# Design review: an antibody Fv against an Oenococcus helix-turn-helix transcriptional regulator

Target sequence: MSETYERAFQTATFENRVTSARNLRGWSIQDLAEKVAQSRGKDRLSINYIRSVISGHAHGRAYEETLEAIKQVLGI

Starting Fv, numbered sequentially along each chain: VH: EVKLLESGGGLVQPGGSQKLSCAASGFTFSKYWMSWVRQAPGKGLEWIGEINPNTGTANYTPSLKDKFIISRDNAKNTLYLQMSKVRSEDTALYYCARDYDMILEYWGQGTTLTVSS VL: DIVMTQAAFSNPVTLGTSASISCRSSKSIVFDDGNYYLYWYLQKPGQSPQLLIYQLSKRASGVPDRFSSSGSGTDFTLRISRVEAEDVGVYYCAQRYDNPLTFGGGTKLEIK

Backbone model:
Amino acid sequence: MSETYERAFQTATFENRVTSARNLRGWSIQDLAEKVAQSRGKDRLSINYIRSVISGHAHGRAYEETLEAIKQVLGI
Amino acid sequence: EVKLLESGGGLVQPGGSQKLSCAASGFTFSKYWMSWVRQAPGKGLEWIGEINPNTGTANYTPSLKDKFIISRDNAKNTLYLQMSKVRSEDTALYYCARDYDMILEYWGQGTTLTVSS
Amino acid sequence: DIVMTQAAFSNPVTLGTSASISCRSSKSIVFDDGNYYLYWYLQKPGQSPQLLIYQLSKRASGVPDRFSSSGSGTDFTLRISRVEAEDVGVYYCAQRYDNPLTFGGGTKLEIK
């Protein structure tokens, strides 16, 4: 399989895991963003940026730290 | 080299429908988010929306979501913009743009839609 | 929606001198943690927009270092040193802090 196909497949799976984990906790995307910001020691993070990390749209400087924080906060 | 070529513009009657295309080449189209942006004559840039390469889900400027449908066909390396119930203010040059890391780095030349009065 | 405000025209400049173009956002779009949501585009006459600056201050590939951008909170400035004839066009700021992506109204750079 091409690297492109594998990356796309992994992205879709992660989005589903995030949605499921968030729903089990009764959290909105706003709630998730607040928890992730707190985990990273920040006042706040953009909801659009959180969505962009979850969807694989973001590739920026803090991407890996934010991705890891999302996983830790959700237990996934 | 990255190339984006819009087509499907032209003259349309008010209340009509139109479908614009953006043919992509020189990169792996299925990896990239894509946007549509329009520019009315003598006016600034207005973002219409974007589309996820993996899920095919689109996000729109809220005031435009009922007018436009963005879709893509990754097998054909083509992005689409479907318009309905067009009005004179929809007269514009329509651009597609490749989006990486939320940055619109590559733009097509645009295709002009003209809504007759 | 976040409104990006620009004056429609810059003060006319003499070739070889410096120009500044201002942009103001209706809401803070810059964090100090490395997530910067401000972009600049140039549209030369008869051409498609081209990316100049991303993430507040980073120059796109091929953009000369006489272009620079800075700002804080809601106030942003694009500076062009040693203005050349090919710099003529309309400069747009844009934000991606929130959807929808929004552009400023554009500032036309004029040469005396």

All structures and outcomes here were computed, and none has been tested experimentally.

## Candidate 1

For this binder, VH Glu50Met + VH Met102Leu + VL Tyr36Gln was predicted to hinder binding. In the starting design, VH Met102 in CDR-H3 lay against target Ser52 and His57, VH Glu50 grazed His57, and VL Tyr36 had no consistent contact. The candidate could not be placed reliably, so the cause remained unclear.

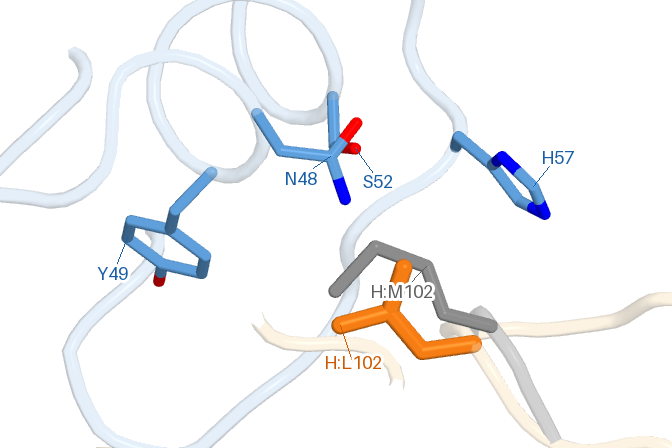
VH Met102Leu overlaid on the earlier pose, with the old side chain gray, the new one orange, and target Asn48, Tyr49, Ser52 and His57 blue. Here and below, any dashes link polar atoms that lie close in one sampled model; the text counts only contacts that most of the models share.

## Candidate 2

Model output for VL Asp33Gln + Arg96His + Tyr97Ser showed impaired binding. VL Asp33 had sat near target Arg40 and Lys42, while the CDR-L3 backbone at VL Arg96 and Tyr97 hydrogen-bonded to target Asn48 and Ser46, respectively. Removing an acid beside basic residues may have hurt, but no dependable pose emerged to show it.

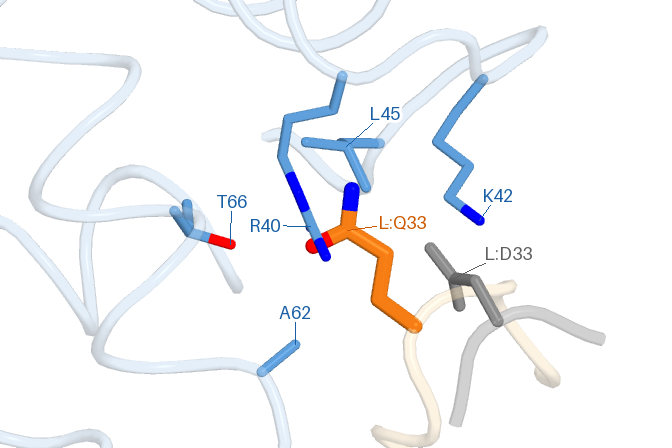
VL Asp33Gln overlaid on the earlier pose, near target Arg40, Lys42 and Leu45.

## Candidate 3

VH Asn52Asp + VL Asp98Glu was evaluated for binding, and the prediction was unfavorable. VH Asn52 had lightly touched target Glu15 and Ser55, and VL Asp98 had brushed target Asn48. The new pose was uncertain, though an acid beside target Glu15 could have been repelled. The starting design stayed in place.

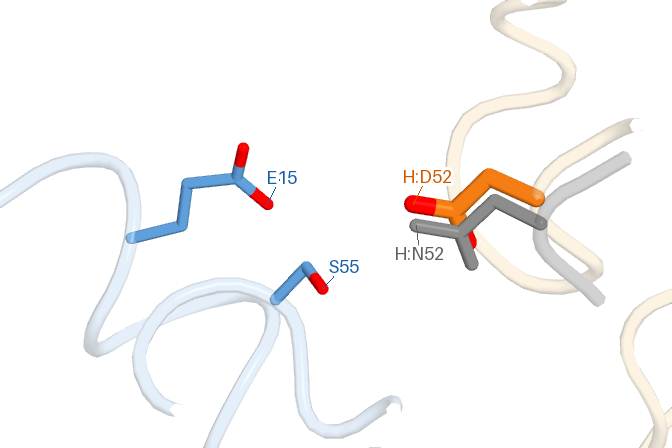
VH Asn52Asp with target Glu15 and Ser55.

## Candidate 4

VH Tyr32Asp + VL Tyr37Phe was predicted to help binding, and became the best design so far. VH position 32 made no regular contact before or after. VL Phe37 rested on target Tyr49 as the tyrosine had, suggesting that the ring was sufficient there. VH Met102 gained contact with target Ala58, while VH Trp33 lost target Ser55 and VL Phe31 lost target Arg44. These shifts did not clearly explain the gain.

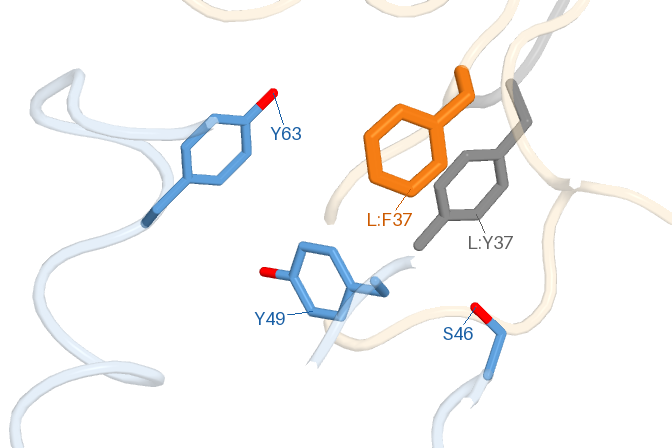
VL Tyr37Phe with target Ser46, Tyr49 and Tyr63.

## Candidate 5

For VH Asp101Asn, the model indicated severely impaired binding. VH Asp101 had hydrogen-bonded to the backbone of target His59 and Gly60 and leaned on His59 and Tyr63. VH Asn101 instead met target His57 in a shifted pose. VH Trp33 and Asp99 lost His57, while VH Trp33 and Glu50 engaged target Arg51. A carboxylate is well suited to accepting backbone hydrogen bonds, and in this background it may have anchored CDR-H3.

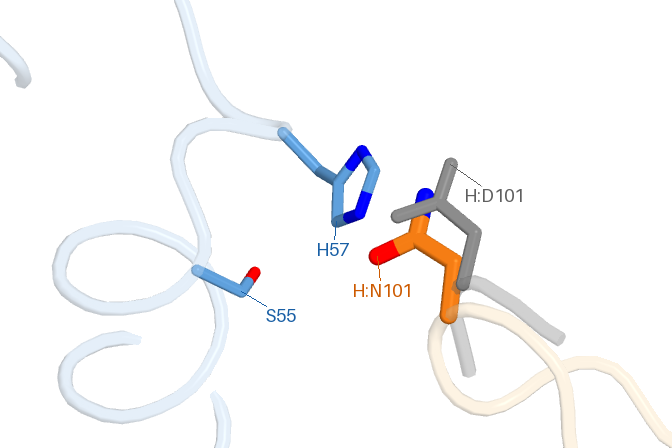
VH Asp101Asn near target Ser55 and His57, with the old binder overlaid on the new pose.

## Candidate 6

The computed call on VH Ser30Gly + VL Asn35Ile was unfavorable. VL Asn35 in CDR-L1 had hydrogen-bonded to target Tyr49 and the Ala62 backbone, and touched Tyr63. Isoleucine, with no polar group, only rested against Tyr49. VH Gly30 gave up a faint contact with target Thr4, and VL Asp33 stopped packing against target Lys42. The lost hydrogen bonds were the likeliest cause.

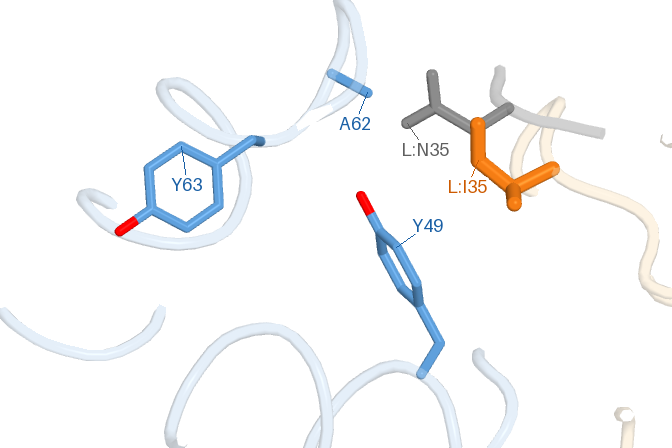
VL Asn35Ile with target Tyr49, Ala62 and Tyr63.

## Candidate 7

For this binder, VH Trp33Ser + VL Asp32Tyr + VL Asp33Arg was expected to hinder binding greatly. VH Trp33 had covered target His57, VL Asp32 had skimmed target Leu45, and VL Asp33 had formed salt bridges with target Arg40 and Lys42. No reliable pose remained. Both the missing indole and the charge reversal beside a basic patch were plausible causes.

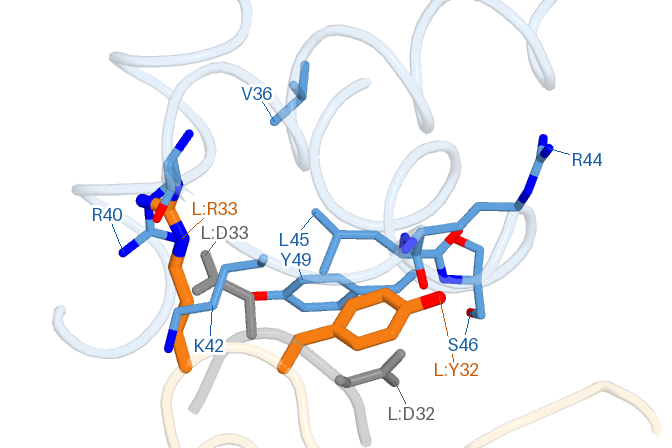
VL Asp32Tyr + Asp33Arg overlaid on the earlier pose, near target Arg40, Lys42, Arg44 and Leu45.

## Candidate 8

Model output for VL Phe31Asp + Gly34Arg showed essentially unaltered binding, and the pair was not kept. Neither original residue had held a steady contact. VL Asp31 reached target Leu45 and hydrogen-bonded to the Ser46 backbone, while VL Arg34 only grazed target Arg61. Additional hydrogen bonds joined VH Asn52 to target Glu15 and VL Asp32 to the target Arg44 backbone. Lost CDR-H3 packing on target His57 and His59 may have offset these gains.

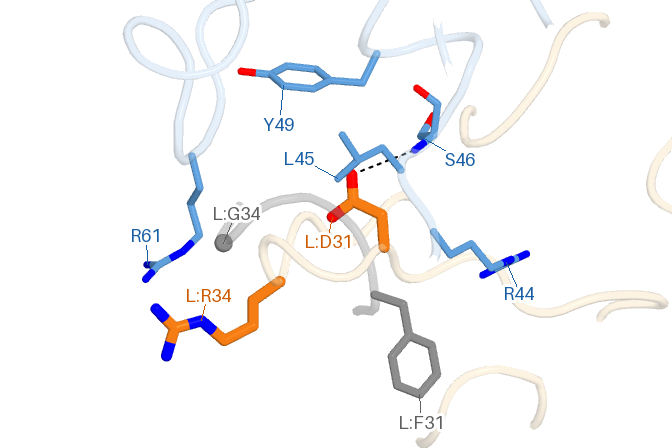
VL Phe31Asp + Gly34Arg with target Arg44, Leu45, Ser46 and Arg61.

## Candidate 9

VH Asp101Asn + VL Arg96Leu was evaluated, and the binding prediction was strongly unfavorable. The substitutions removed the carboxylate holding the target His59 and Gly60 backbone and changed a VL residue whose backbone bonded to target Asn48. The pose could not be established. The VH substitution had been similarly costly alone, so little could be learned about the leucine.

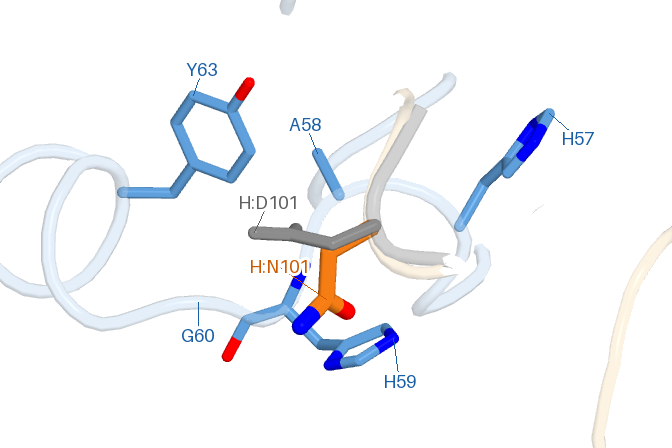
VH Asp101Asn overlaid on the earlier pose, near target His59, Gly60 and Tyr63.

## Candidate 10

VH Trp33Tyr + Asn54His + Met102Asn was predicted to hinder binding severely. VH Trp33 and Met102 had both packed around target His57, with the methionine also reaching Ser52 and Ala58. VH Asn54 had lain on the target helix at Ala8 and Thr11. Smaller, more polar side chains may have covered His57 poorly, but there was no trustworthy pose to confirm this.

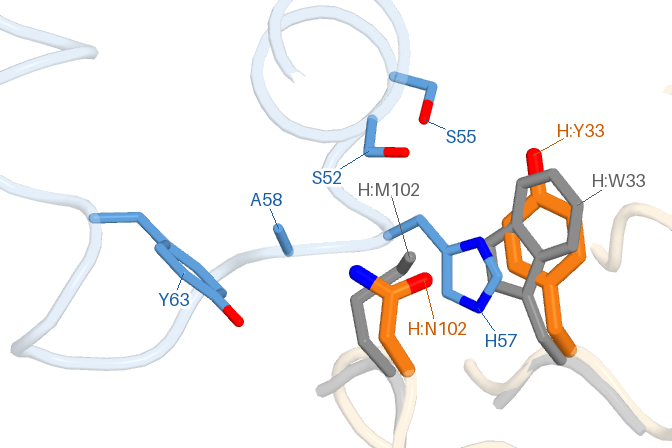
VH Met102Asn + Trp33Tyr overlaid on the earlier pose, near target Ser52, His57 and Ala58.

## Candidate 11

For VH Asp101Asn + VL Ser28Asn + VL Phe31Asp, the model indicated improved binding, making this the best design so far. Two previously unengaged VL positions joined the interface: Asn28 hydrogen-bonded to target Arg44, and Asp31 touched target Leu45. VH Asn101 kept a bond to the target His59 backbone and met Ala58, but lost Gly60 and Tyr63. In CDR-H2, VH Asn52 bonded to target Glu15 and VH Thr55 reached target Ala12.

VH Asp101Asn had been very costly in Candidate 5, so its effect appeared to depend on context. The added CDR-L1 contacts may have steadied the pose enough to accommodate it.

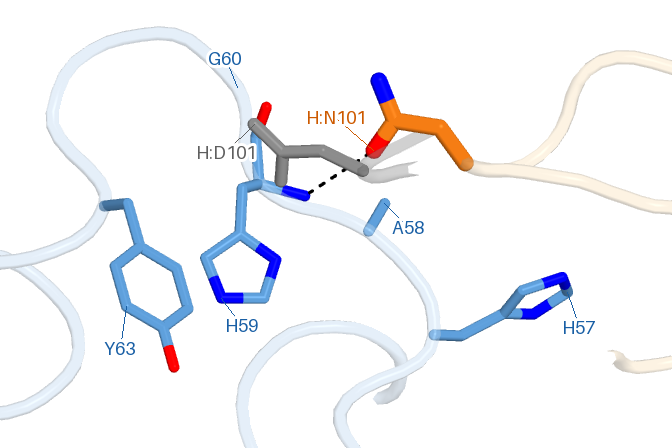
VH Asp101Asn with target Ala58, His59, Gly60 and Tyr63.

## Candidate 12

The computed call on VH Asn52Arg + VL Tyr97Phe was unfavorable. VH Arg52 replaced the hydrogen bond to target Glu15 with a salt bridge, but VH Asn54 and Thr55 lost target Ala8, Thr11 and Ala12. The long arginine may have pushed CDR-H2 off that helix. VL Phe97 kept the tyrosine's packing and backbone bond but lost its hydrogen bond to target Arg44, which may also have contributed.

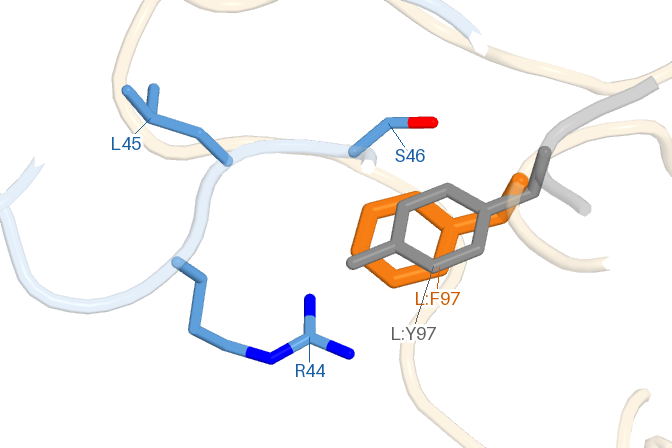
VL Tyr97Phe with target Arg44, Leu45 and Ser46.

## Candidate 13

For this binder, VL Tyr97Ser was predicted to help binding, and it became the best design so far. Serine gave up the tyrosine's contacts with target Arg44, kept the backbone bond to Ser46, and added a backbone-to-backbone bond with Asn48. Nearby, VL Asp31 bonded to the target Ser46 backbone, VL Asp33 reached target Leu45, and VL Asp98 reached target Ile47. Removing the ring probably let both VL loops settle closer, a benefit not apparent in Candidate 2, with its different background and companion substitutions.

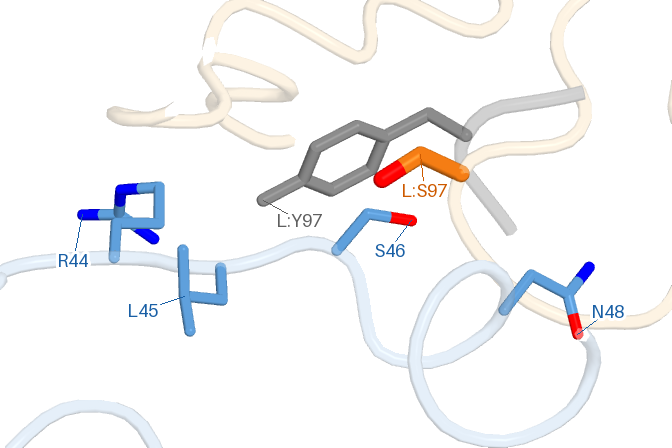
VL Tyr97Ser with target Arg44, Leu45, Ser46 and Asn48.

## Candidate 14

Model output for VH Asp99Val + VL Phe37Tyr + VL Ser97Tyr showed greatly impaired binding. Valine could not reproduce the hydrogen bond from VH Asp99 to target His57 and made only marginal contact. VL Tyr97 regained target Arg44 but lost the Asn48 bond, and VL Asp31 lost target Ser46. VL Tyr37 made the same contacts as phenylalanine, leaving the other two substitutions as the likelier causes.

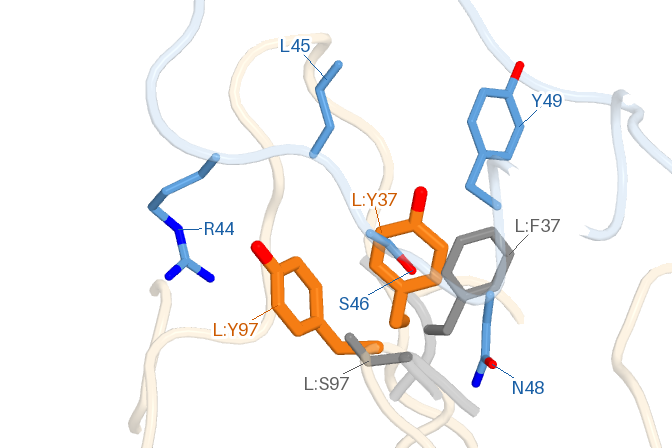
VL Ser97Tyr + Phe37Tyr with target Arg44, Ser46, Asn48 and Tyr49.

## Candidate 15

VL Asp32Pro + Gly34Asn + Ser97Trp was evaluated, and the binding prediction was strongly unfavorable. VL Asp32 had hydrogen-bonded to the backbone of target Asp43 and Arg44, whereas proline merely brushed Lys42. VL Asn34, like glycine, hardly met target Arg61. VL Trp97 kept the serine's backbone bonds and added packing from target Arg44 to Ser46. However, VL Asp31, Asp33 and Asn35 each lost contacts, suggesting that CDR-L1 had loosened.

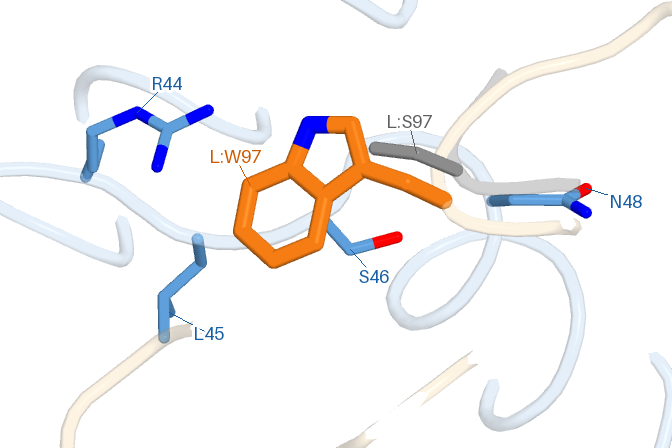
VL Ser97Trp with target Arg44, Leu45, Ser46 and Asn48.

## Candidate 16

VL Asp32Pro alone was predicted to hinder binding severely. No credible pose survived. Proline has neither a carboxylate nor a backbone NH, and it restricts loop shape, so it probably could not sustain the bonds to target Asp43 and Arg44. This substitution could account for much of the loss in Candidate 15.

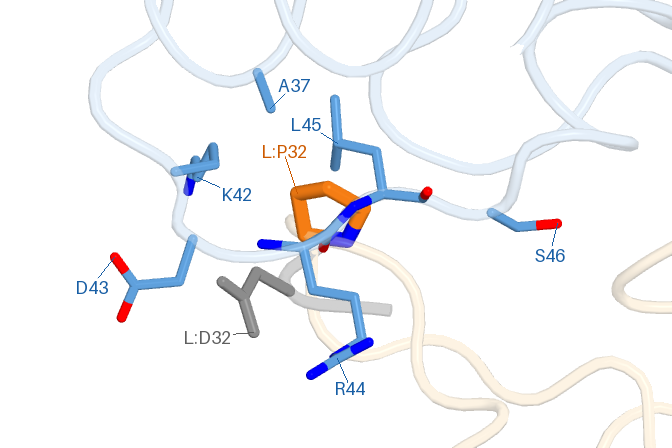
VL Asp32Pro overlaid on the earlier pose, near target Lys42, Asp43 and Arg44.

## What the predictions favor

Candidate 13 was the best overall, carrying VH Tyr32Asp + Asp101Asn and VL Ser28Asn + Phe31Asp + Tyr37Phe + Tyr97Ser. Its predicted binding was far better than that of the starting design, with moderate confidence in the interface.

Final Fv: VH: EVKLLESGGGLVQPGGSQKLSCAASGFTFSKDWMSWVRQAPGKGLEWIGEINPNTGTANYTPSLKDKFIISRDNAKNTLYLQMSKVRSEDTALYYCARDYNMILEYWGQGTTLTVSS VL: DIVMTQAAFSNPVTLGTSASISCRSSKNIVDDDGNYFLYWYLQKPGQSPQLLIYQLSKRASGVPDRFSSSGSGTDFTLRISRVEAEDVGVYYCAQRSDNPLTFGGGTKLEIK

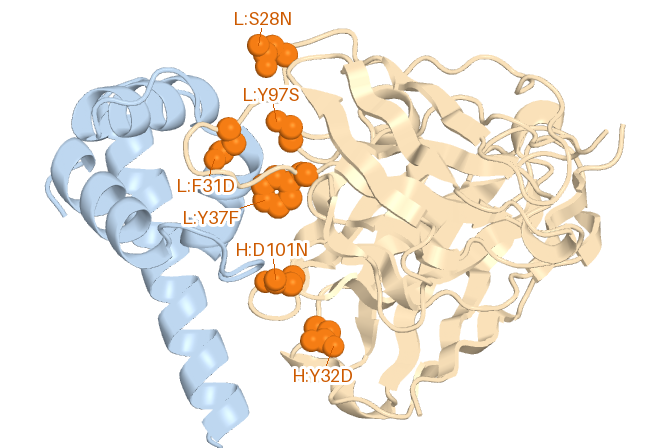
The final complex, with the target pale blue, the binder pale orange, and side chains that differ from the start as orange spheres.

Along the target stretch from Arg40 to Asn48, the predictions favored short acidic and polar side chains. VL Asp31 and Asp32 bonded to the target backbone, VL Asp33 paired with Arg40 and Lys42, and VL Asn28 lay against Arg44. A small serine at VL 97 appeared to leave room for this arrangement. Beside it, VL Asp98 paired with target Arg51, while target Tyr49 was met by an aromatic ring at VL 37 and an amide at VL 35.

Around target His57, the favored arrangement combined bulky packing from VH Trp33 and Met102 with a hydrogen bond from VH Asp99. VH 101 supplied a bond to the target His59 backbone, with asparagine tolerated only alongside the CDR-L1 changes. At target Glu15, neutral VH Asn52 fared better than candidates carrying either charge.

The clearest things to avoid were proline at VL 32, a return to tyrosine at VL 97, and VH Asp101Asn without supporting changes. Evidence from combined substitutions also argued against removing the VL 33 acid, placing hydrophobic residues at VL 35 or VH 99, and shrinking the side chains around target His57.